# Designing a minibinder against a HicB-like antitoxin

A tyrosine, offering both an aromatic ring and a hydroxyl, sits on a strand at this site on a HicB-like antitoxin domain. Our binder is a 63-residue miniprotein with a strand and two helices.

Target: MLYPIILEQVSDGYVVAVPDIDGCYSAGDTLQEAYNNVKQAIESHLELVVKDGGEIPQPTSIENHRNDPDLAEHHVFFGIVDVDLSHLMGKTEKINVTLPSHLIKRIDAYVSQHVEYKSRSGFLAKVAADRIFSV

Starting binder: MPPPPSAFVFVFPGPKSLKELEEEHEVMREMVKQSNLSESMKEALLRIMERRYRRLSPILRQQ

The two are predicted to dock like this:
């Protein structure tokens, strides 16, 4: 899930807000630290929402926030955080599925080049979770 | 003196009433004030949180 974030530079670091997740903030002494902190804040929050069976806040286009006049008064940067929700879906179960053989080959080739997915099943879980919890 | 902290503030669930908004807003402000963030970071976060309050308050008052 791709959440837009708004980073504001201050004299000695950065503060971050998440426009689509109300009340979600972070800060850091560097841009990378502030980004990593907000990513952890979003993931922790969404873990609680999923655990409680609540509705995940839907991300909106970063372009909806670009022209906010309050932001024009400050040194503001826009970013996007990719949140992996696949590991929040509970315990894994083995299932049997039937897929087109050429699609299977394409999935396996793609996973071999993108180690973040680890496996065919990891890829399928990530893609399904992203589709189900996006707008 | 310990190293400068990098701190983040956890998310509160969205308020369902004006009373919940007031309570969450006060807690959020207190968390920022008690944090080890620099004064520049505290000032920015408090400003952003005040803007949130001004945006949500009339919506919840109408309910």
């Amino acid at each position: 899930m791709l959440y837009p974030i708004i980073l504001e530079q201050v004299s000695d670091g950065y503060v971050v807000a998440v426009p689509d997740i109300d009340g979600c903030y972070s800060a850091g002494d560097t841009l990378q630290e502030a980004y990593n902190n907000v990513k952890q804040a979003i993931e922790s929050h969404l873990e609680l929402v999923v655990k409680d069976g609540g509705e995940i806040p839907q991300p909106t286009s970063i372009e909806n926030h670009r022209n906010d006049p309050d932001l024009a008064e400050h040194h503001v940067f826009f970013g996007i955080v990719d949140v992996d929700l696949s590991h929040l879906m509970g315990k894994t179960e083995k299932i049997n599925v039937t897929l087109p053989s050429h699609l299977i080959k394409r999935i396996d080739a793609y996973v071999s080049q993108h180690v973040e997915y680890k496996s065919r099943s990891g890829f399928l879980a990530k893609v399904a979770a992203d589709r189900i919890f996006s707008v | 003196m310990p190293p400068p902290p990098s701190a983040f503030v956890f998310v509160f669930p969205g308020p369902k009433s004006l009373k919940e908004l007031e309570e969450e807003h006060e807690v959020m402000r207190e968390m920022v004030k008690q944090s080890n963030l620099s004064e520049s970071m505290k000032e920015a976060l408090l400003r952003i949180m005040e803007r949130r309050y001004r945006r949500l308050s009339p919506i919840l008052r109408q309910q």

All structures and outcomes here are computed, so verdicts on binding are predictions that no experiment has checked.

Each round mutates the working design, the best so far. Position numbers refer to the binder, while labels such as Y25, the tyrosine above, refer to the target.

## Round 1

We begin with G to P at loop position 14, which has no steady contact, and L to R at position 56 in the second helix, which grazes D22.

Predicted binding is improved, and both mutations are kept. The arginine forms a salt bridge with D22, while the proline has no steady partner. The pose shifts, and binder positions 6 and 8 gain backbone hydrogen bonds to A27 and Y25. Charge pairing and strand pairing may both contribute.

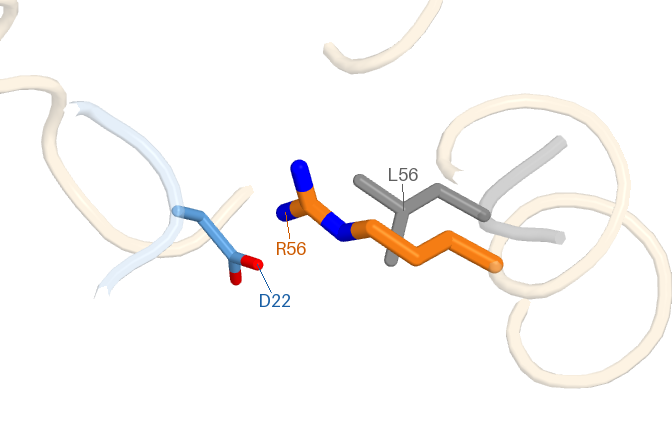
L to R at position 56 beside D22, with the old side chain gray, the new one orange and target residues blue. Only one of the repeated predictions is pictured each time, with dashes for its possible hydrogen bonds; some don't hold up in repeat predictions, and the text doesn't count them.

## Round 2

Both mutations lie in the second helix: R to D at position 47 and I to L at 48. The arginine pairs with E8 and hydrogen-bonds to H74; the isoleucine brushes E8, V15, A17 and Y25.

The variant scores far below the working design. Leucine reaches A17, but aspartate merely grazes H74, and the new backbone bonds disappear. Putting an acid near E8 is a plausible cause.

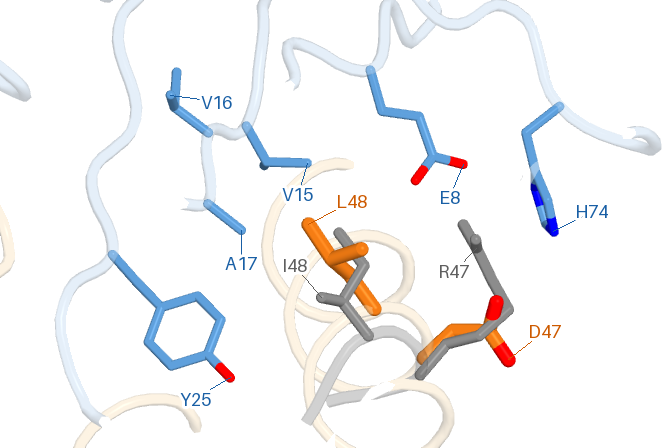
R to D at 47 and I to L at 48, near E8, A17 and H74.

## Round 3

Next come S to Q at loop position 6, backbone-bonded to A27, and A to V at strand position 7, lightly touching Y25, S26, N37 and A41.

Predicted binding is essentially unchanged, so neither is kept. Glutamine preserves the bond, which uses only backbone atoms. Valine packs against N37 and A41 without evident benefit.

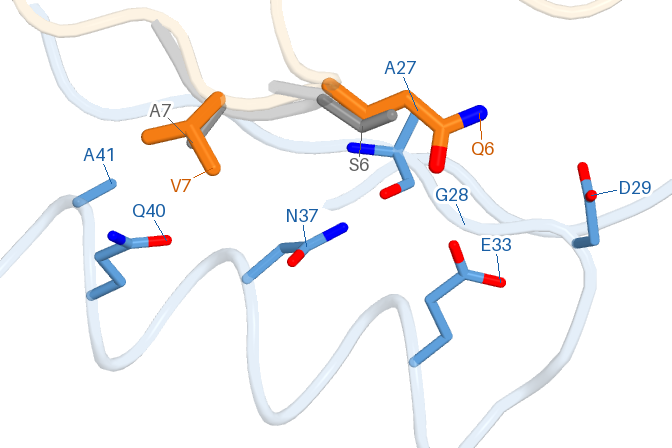
S to Q at 6 and A to V at 7, near A27, N37 and A41.

## Round 4

S to L at loop position 38 replaces a hydrogen-bond partner of D12, and R to S at 47 replaces the partner of E8 and H74.

This pair is predicted to bind far worse. No reliable pose emerges, so new contacts cannot be read. Losing both polar anchors may be responsible.

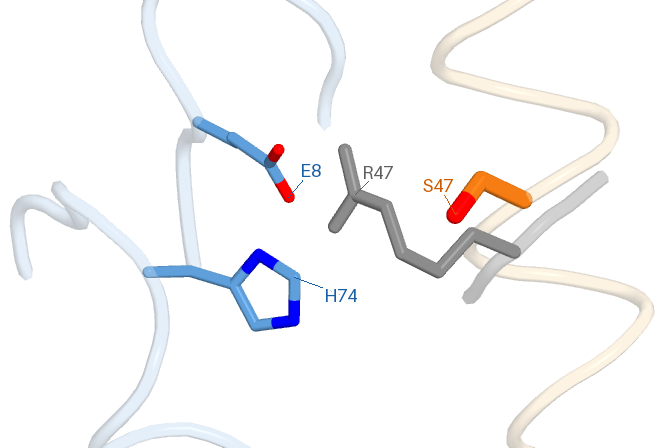
R to S at 47, with E8 and H74.

## Round 5

We try S to H at position 6, backbone-bonded to A27, with M to Y at 49, which rests on Y25 from the second helix.

The modelled interface improves, and both mutations join the working design. Histidine hydrogen-bonds to D29, and tyrosine retains the Y25 contact. As the pose shifts, the backbone at position 8 switches from Y25 to A27. This new strand register may help, though neither mutation can be credited alone.

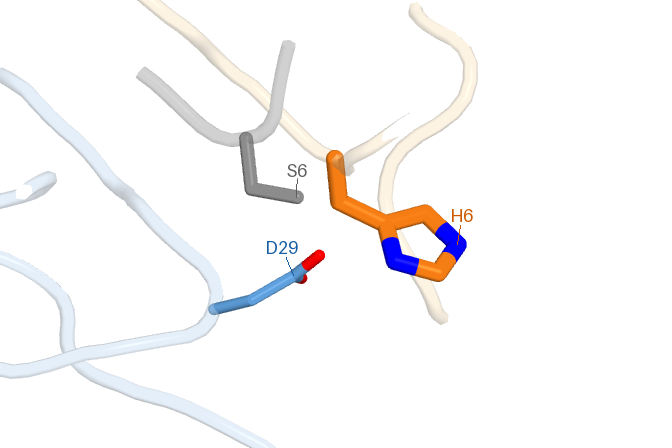
S to H at 6 beside D29, with the old binder overlaid on the new pose.

## Round 6

Here we make F to Y at loop position 12, whose backbone bonds to G23 and H45, and R to K at helix position 51, which pairs with D70.

The variant scores level with the working design and is set aside. These contacts all survive, presumably because the backbone and positive charge are preserved.

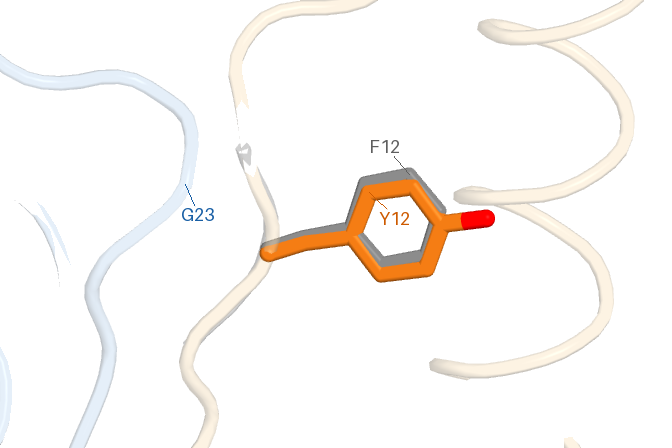
F to Y at 12, beside G23.

## Round 7

The mutations are V to Q at strand position 9, lying against N37 and A41, and A to V at helix position 44, against V15.

Predicted binding is sharply reduced. Glutamine hydrogen-bonds to N37 and Q40 but leaves A41. Valine adds E8 and V10, while nearby position 40 loses V10 and S11. Larger side chains may crowd these close-fitting spots.

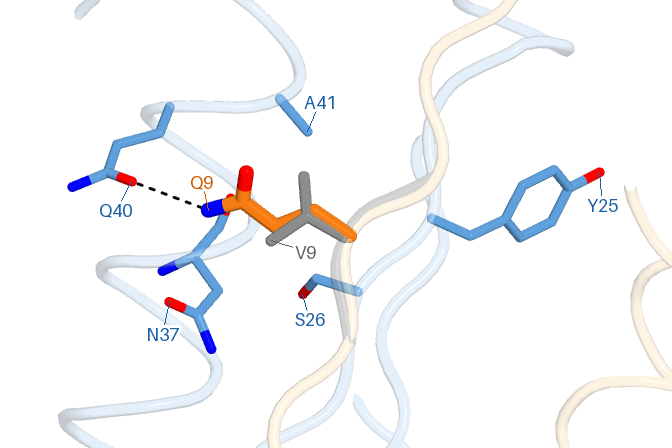
V to Q at 9, near N37, Q40 and A41.

## Round 8

Consider V to L at strand position 11, touching A41, S44 and H45, with M to I at helix position 41, touching D12, G13 and V15.

The modelled interface deteriorates greatly. Leucine keeps the same partners, isoleucine loses D12, and binder positions 8 and 37 release A27. Shape probably matters here, since both replacements remain hydrophobic.

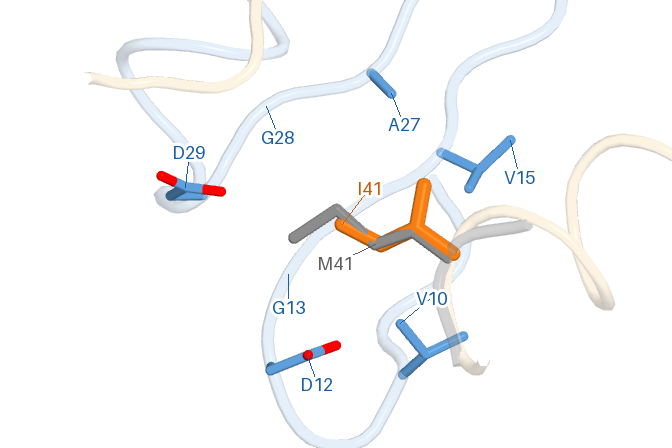
M to I at 41, near D12, G13 and V15.

## Round 9

Now we make F to K at strand position 10, which covers G23 and Y25, and P to V at 14, which now rests on H45 and V49.

The combination is computed to be highly unfavorable. Lysine retains only the backbone bond to Y25, and valine just skims H45. Both rings seem to supply packing that the replacements lack.

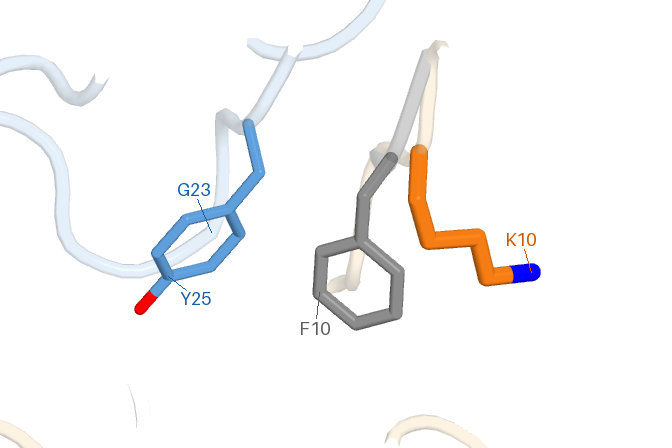
F to K at 10, with G23 and Y25.

## Round 10

Two helix neighbors change: I to M at position 48, against E8, and Y to L at 49, against Y25.

The result scores well below the working design, by a wide margin. Methionine spreads over V15, V16, A17 and Y25, and leucine still meets Y25. However, the pose shifts and position 6 trades D29 for A27, so local packing may come at the strand's expense.

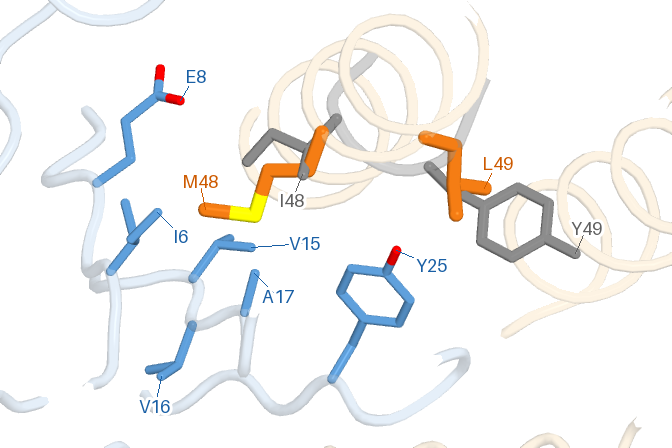
I to M at 48 and Y to L at 49, near E8, V15, A17 and Y25.

## Round 11

V to N at position 11, against A41, S44 and H45, accompanies Y to W at 49, against Y25.

Predicted binding is greatly reduced. Asparagine bonds to the H45 backbone but loses A41, and position 12 loses its own H45 bond. Tryptophan stays on Y25. Together with round 8, this suggests that position 11 suits a compact nonpolar residue.

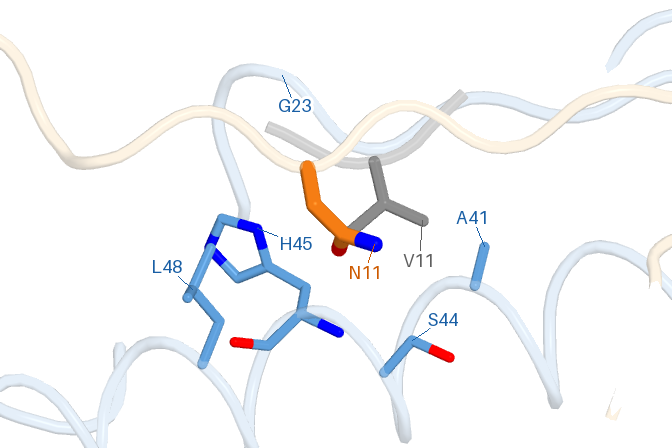
V to N at 11, near A41, S44 and H45.

## Round 12

We pair L to A at loop position 37, which contacts A27, with I to R at 48, which contacts E8.

This design is predicted to bind much worse. Arginine forms salt bridges with E8, D68 and D70, but alanine has no steady contact, and position 28 leaves Y25. Added charge pairs apparently fail to offset lost packing.

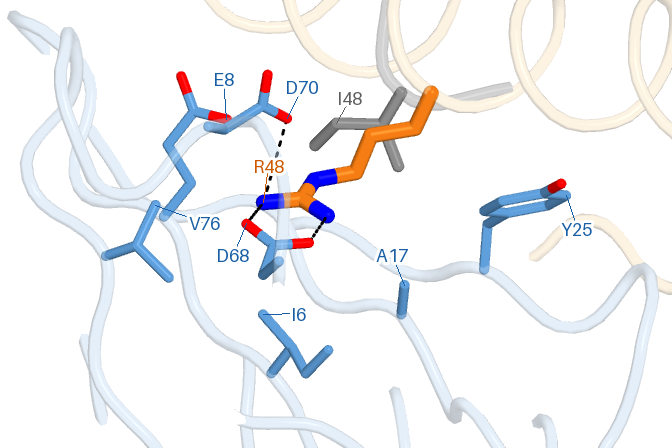
I to R at 48, near E8, D68 and D70.

## Round 13

M to N at position 41 alters the residue spanning D12, G13 and V15, and R to H at 56 alters a salt-bridge partner of D22.

The modelled interface deteriorates severely. Asparagine reaches only V15, and histidine holds D22 by a hydrogen bond instead. Shorter reach and weaker charge could both be costly.

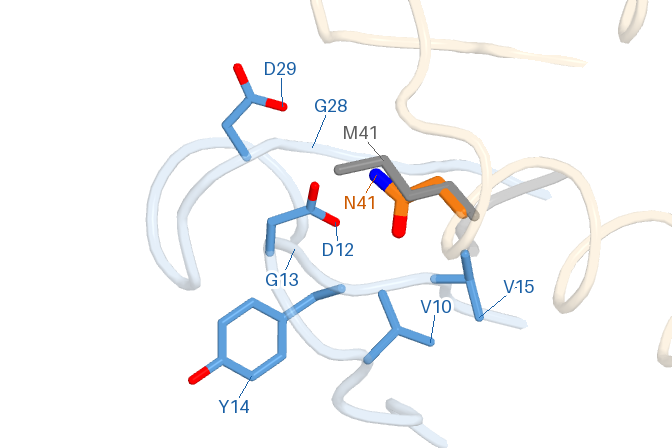
M to N at 41, near D12, G13 and V15.

## Round 14

We make H to E at position 6, bonded to D29, and R to L at helix position 52. That arginine pairs with D22 and hydrogen-bonds to Y25 and the backbone of V18 and P19.

Predicted binding is reduced. Glutamate has no steady contact, perhaps repelled by D29. Leucine packs against P19, Y25 and L71 but cannot reproduce the polar network.

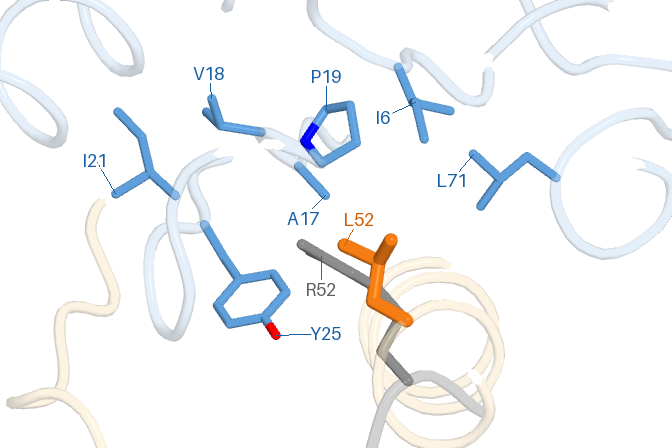
R to L at 52, near V18, P19, Y25 and L71.

## Round 15

M to L at position 41, over D12, G13 and V15, comes with R to Q at 52, the hub linking V18, P19, D22 and Y25.

The variant scores far below the working design. Leucine moves toward V10 and Y14, keeping G13 but leaving D12 and V15. Glutamine retains the V18 and Y25 bonds but cannot form a salt bridge. Methionine's shape and arginine's charge may both matter.

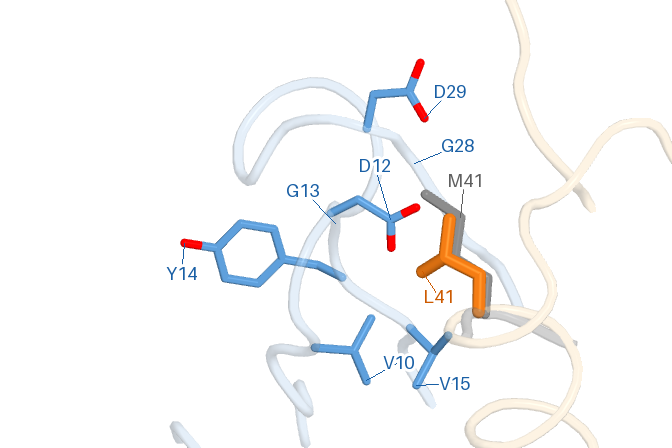
M to L at 41, near V10, G13, Y14 and V15.

## Round 16

We test P to D at position 14, against H45 and V49, with R to I at 47, the partner of E8 and H74.

The pair is computed to be unfavorable. Aspartate hydrogen-bonds to H45 but abandons V49, while isoleucine only brushes H74. As in rounds 2 and 4, removing this arginine accompanies a decline, suggesting that its polar contacts matter.

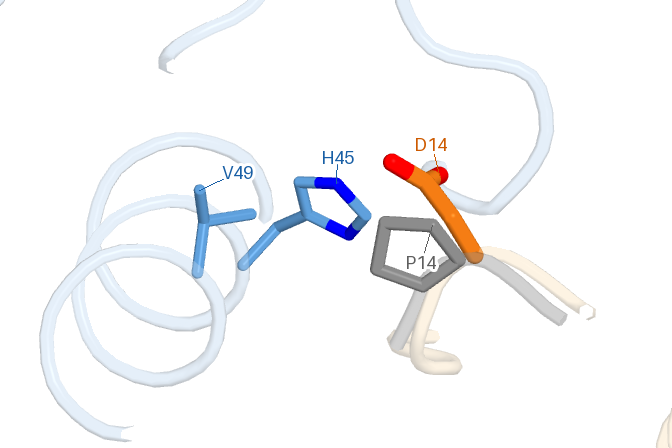
P to D at 14, with H45 and V49.

## Round 17

Near the binder's N terminus, we make P to S at position 4, which has no steady contact, and P to A at 5, which grazes D29 and E33.

Predicted binding is improved, and both mutations are kept. Each new residue only brushes D29, so the contacts do not explain the gain.

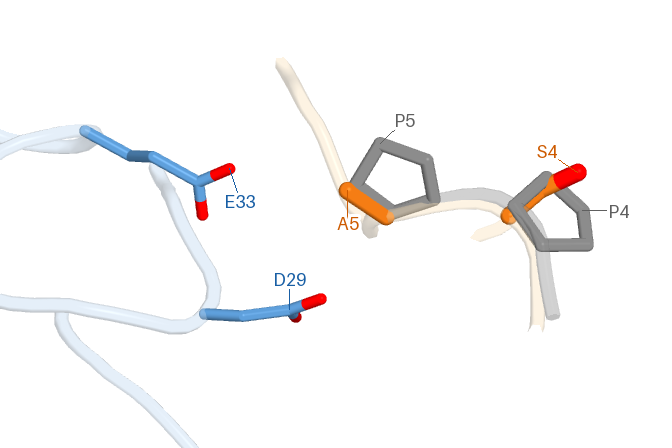
P to S at 4 and P to A at 5, near D29 and E33.

## What this target wants

The best design carries the mutations from rounds 1, 5 and 17. It scores far above the start, with a confidently predicted interface.

Final binder: MPPSAHAFVFVFPPPKSLKELEEEHEVMREMVKQSNLSESMKEALLRIYERRYRRRSPILRQQ

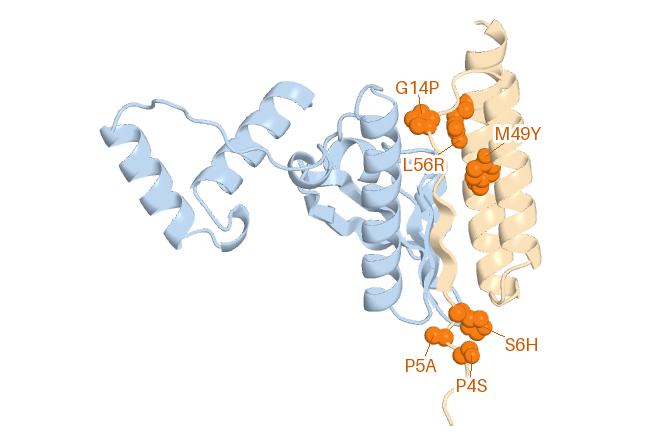
The final complex, with the target pale blue, the binder pale orange and side chains that differ from the start as orange spheres.

The predictions favor a binder strand paired with G23, Y25 and A27, with phenylalanine at positions 8 and 10 and compact valines at 9 and 11 facing the target helix. Histidine at 6 meets D29, and proline at 14 covers H45 and V49.

Along the second helix, they favor methionine at 41, alanine at 44 and leucine at 45 around V15, isoleucine at 48, and tyrosine at 49 against Y25. The preceding loop supplies leucine at 37 for A27 and serine at 38 for D12. Positive side chains face the acidic residues: arginine at 47 for E8, arginines at 52 and 56 for D22, and arginine or lysine at 51 for D70.

The predictions argue against removing those charges, placing acids beside E8 or D29, enlarging snug residues, or trading nonpolar packing for polar contacts. Because mutations come in pairs, each single-position preference remains an inference.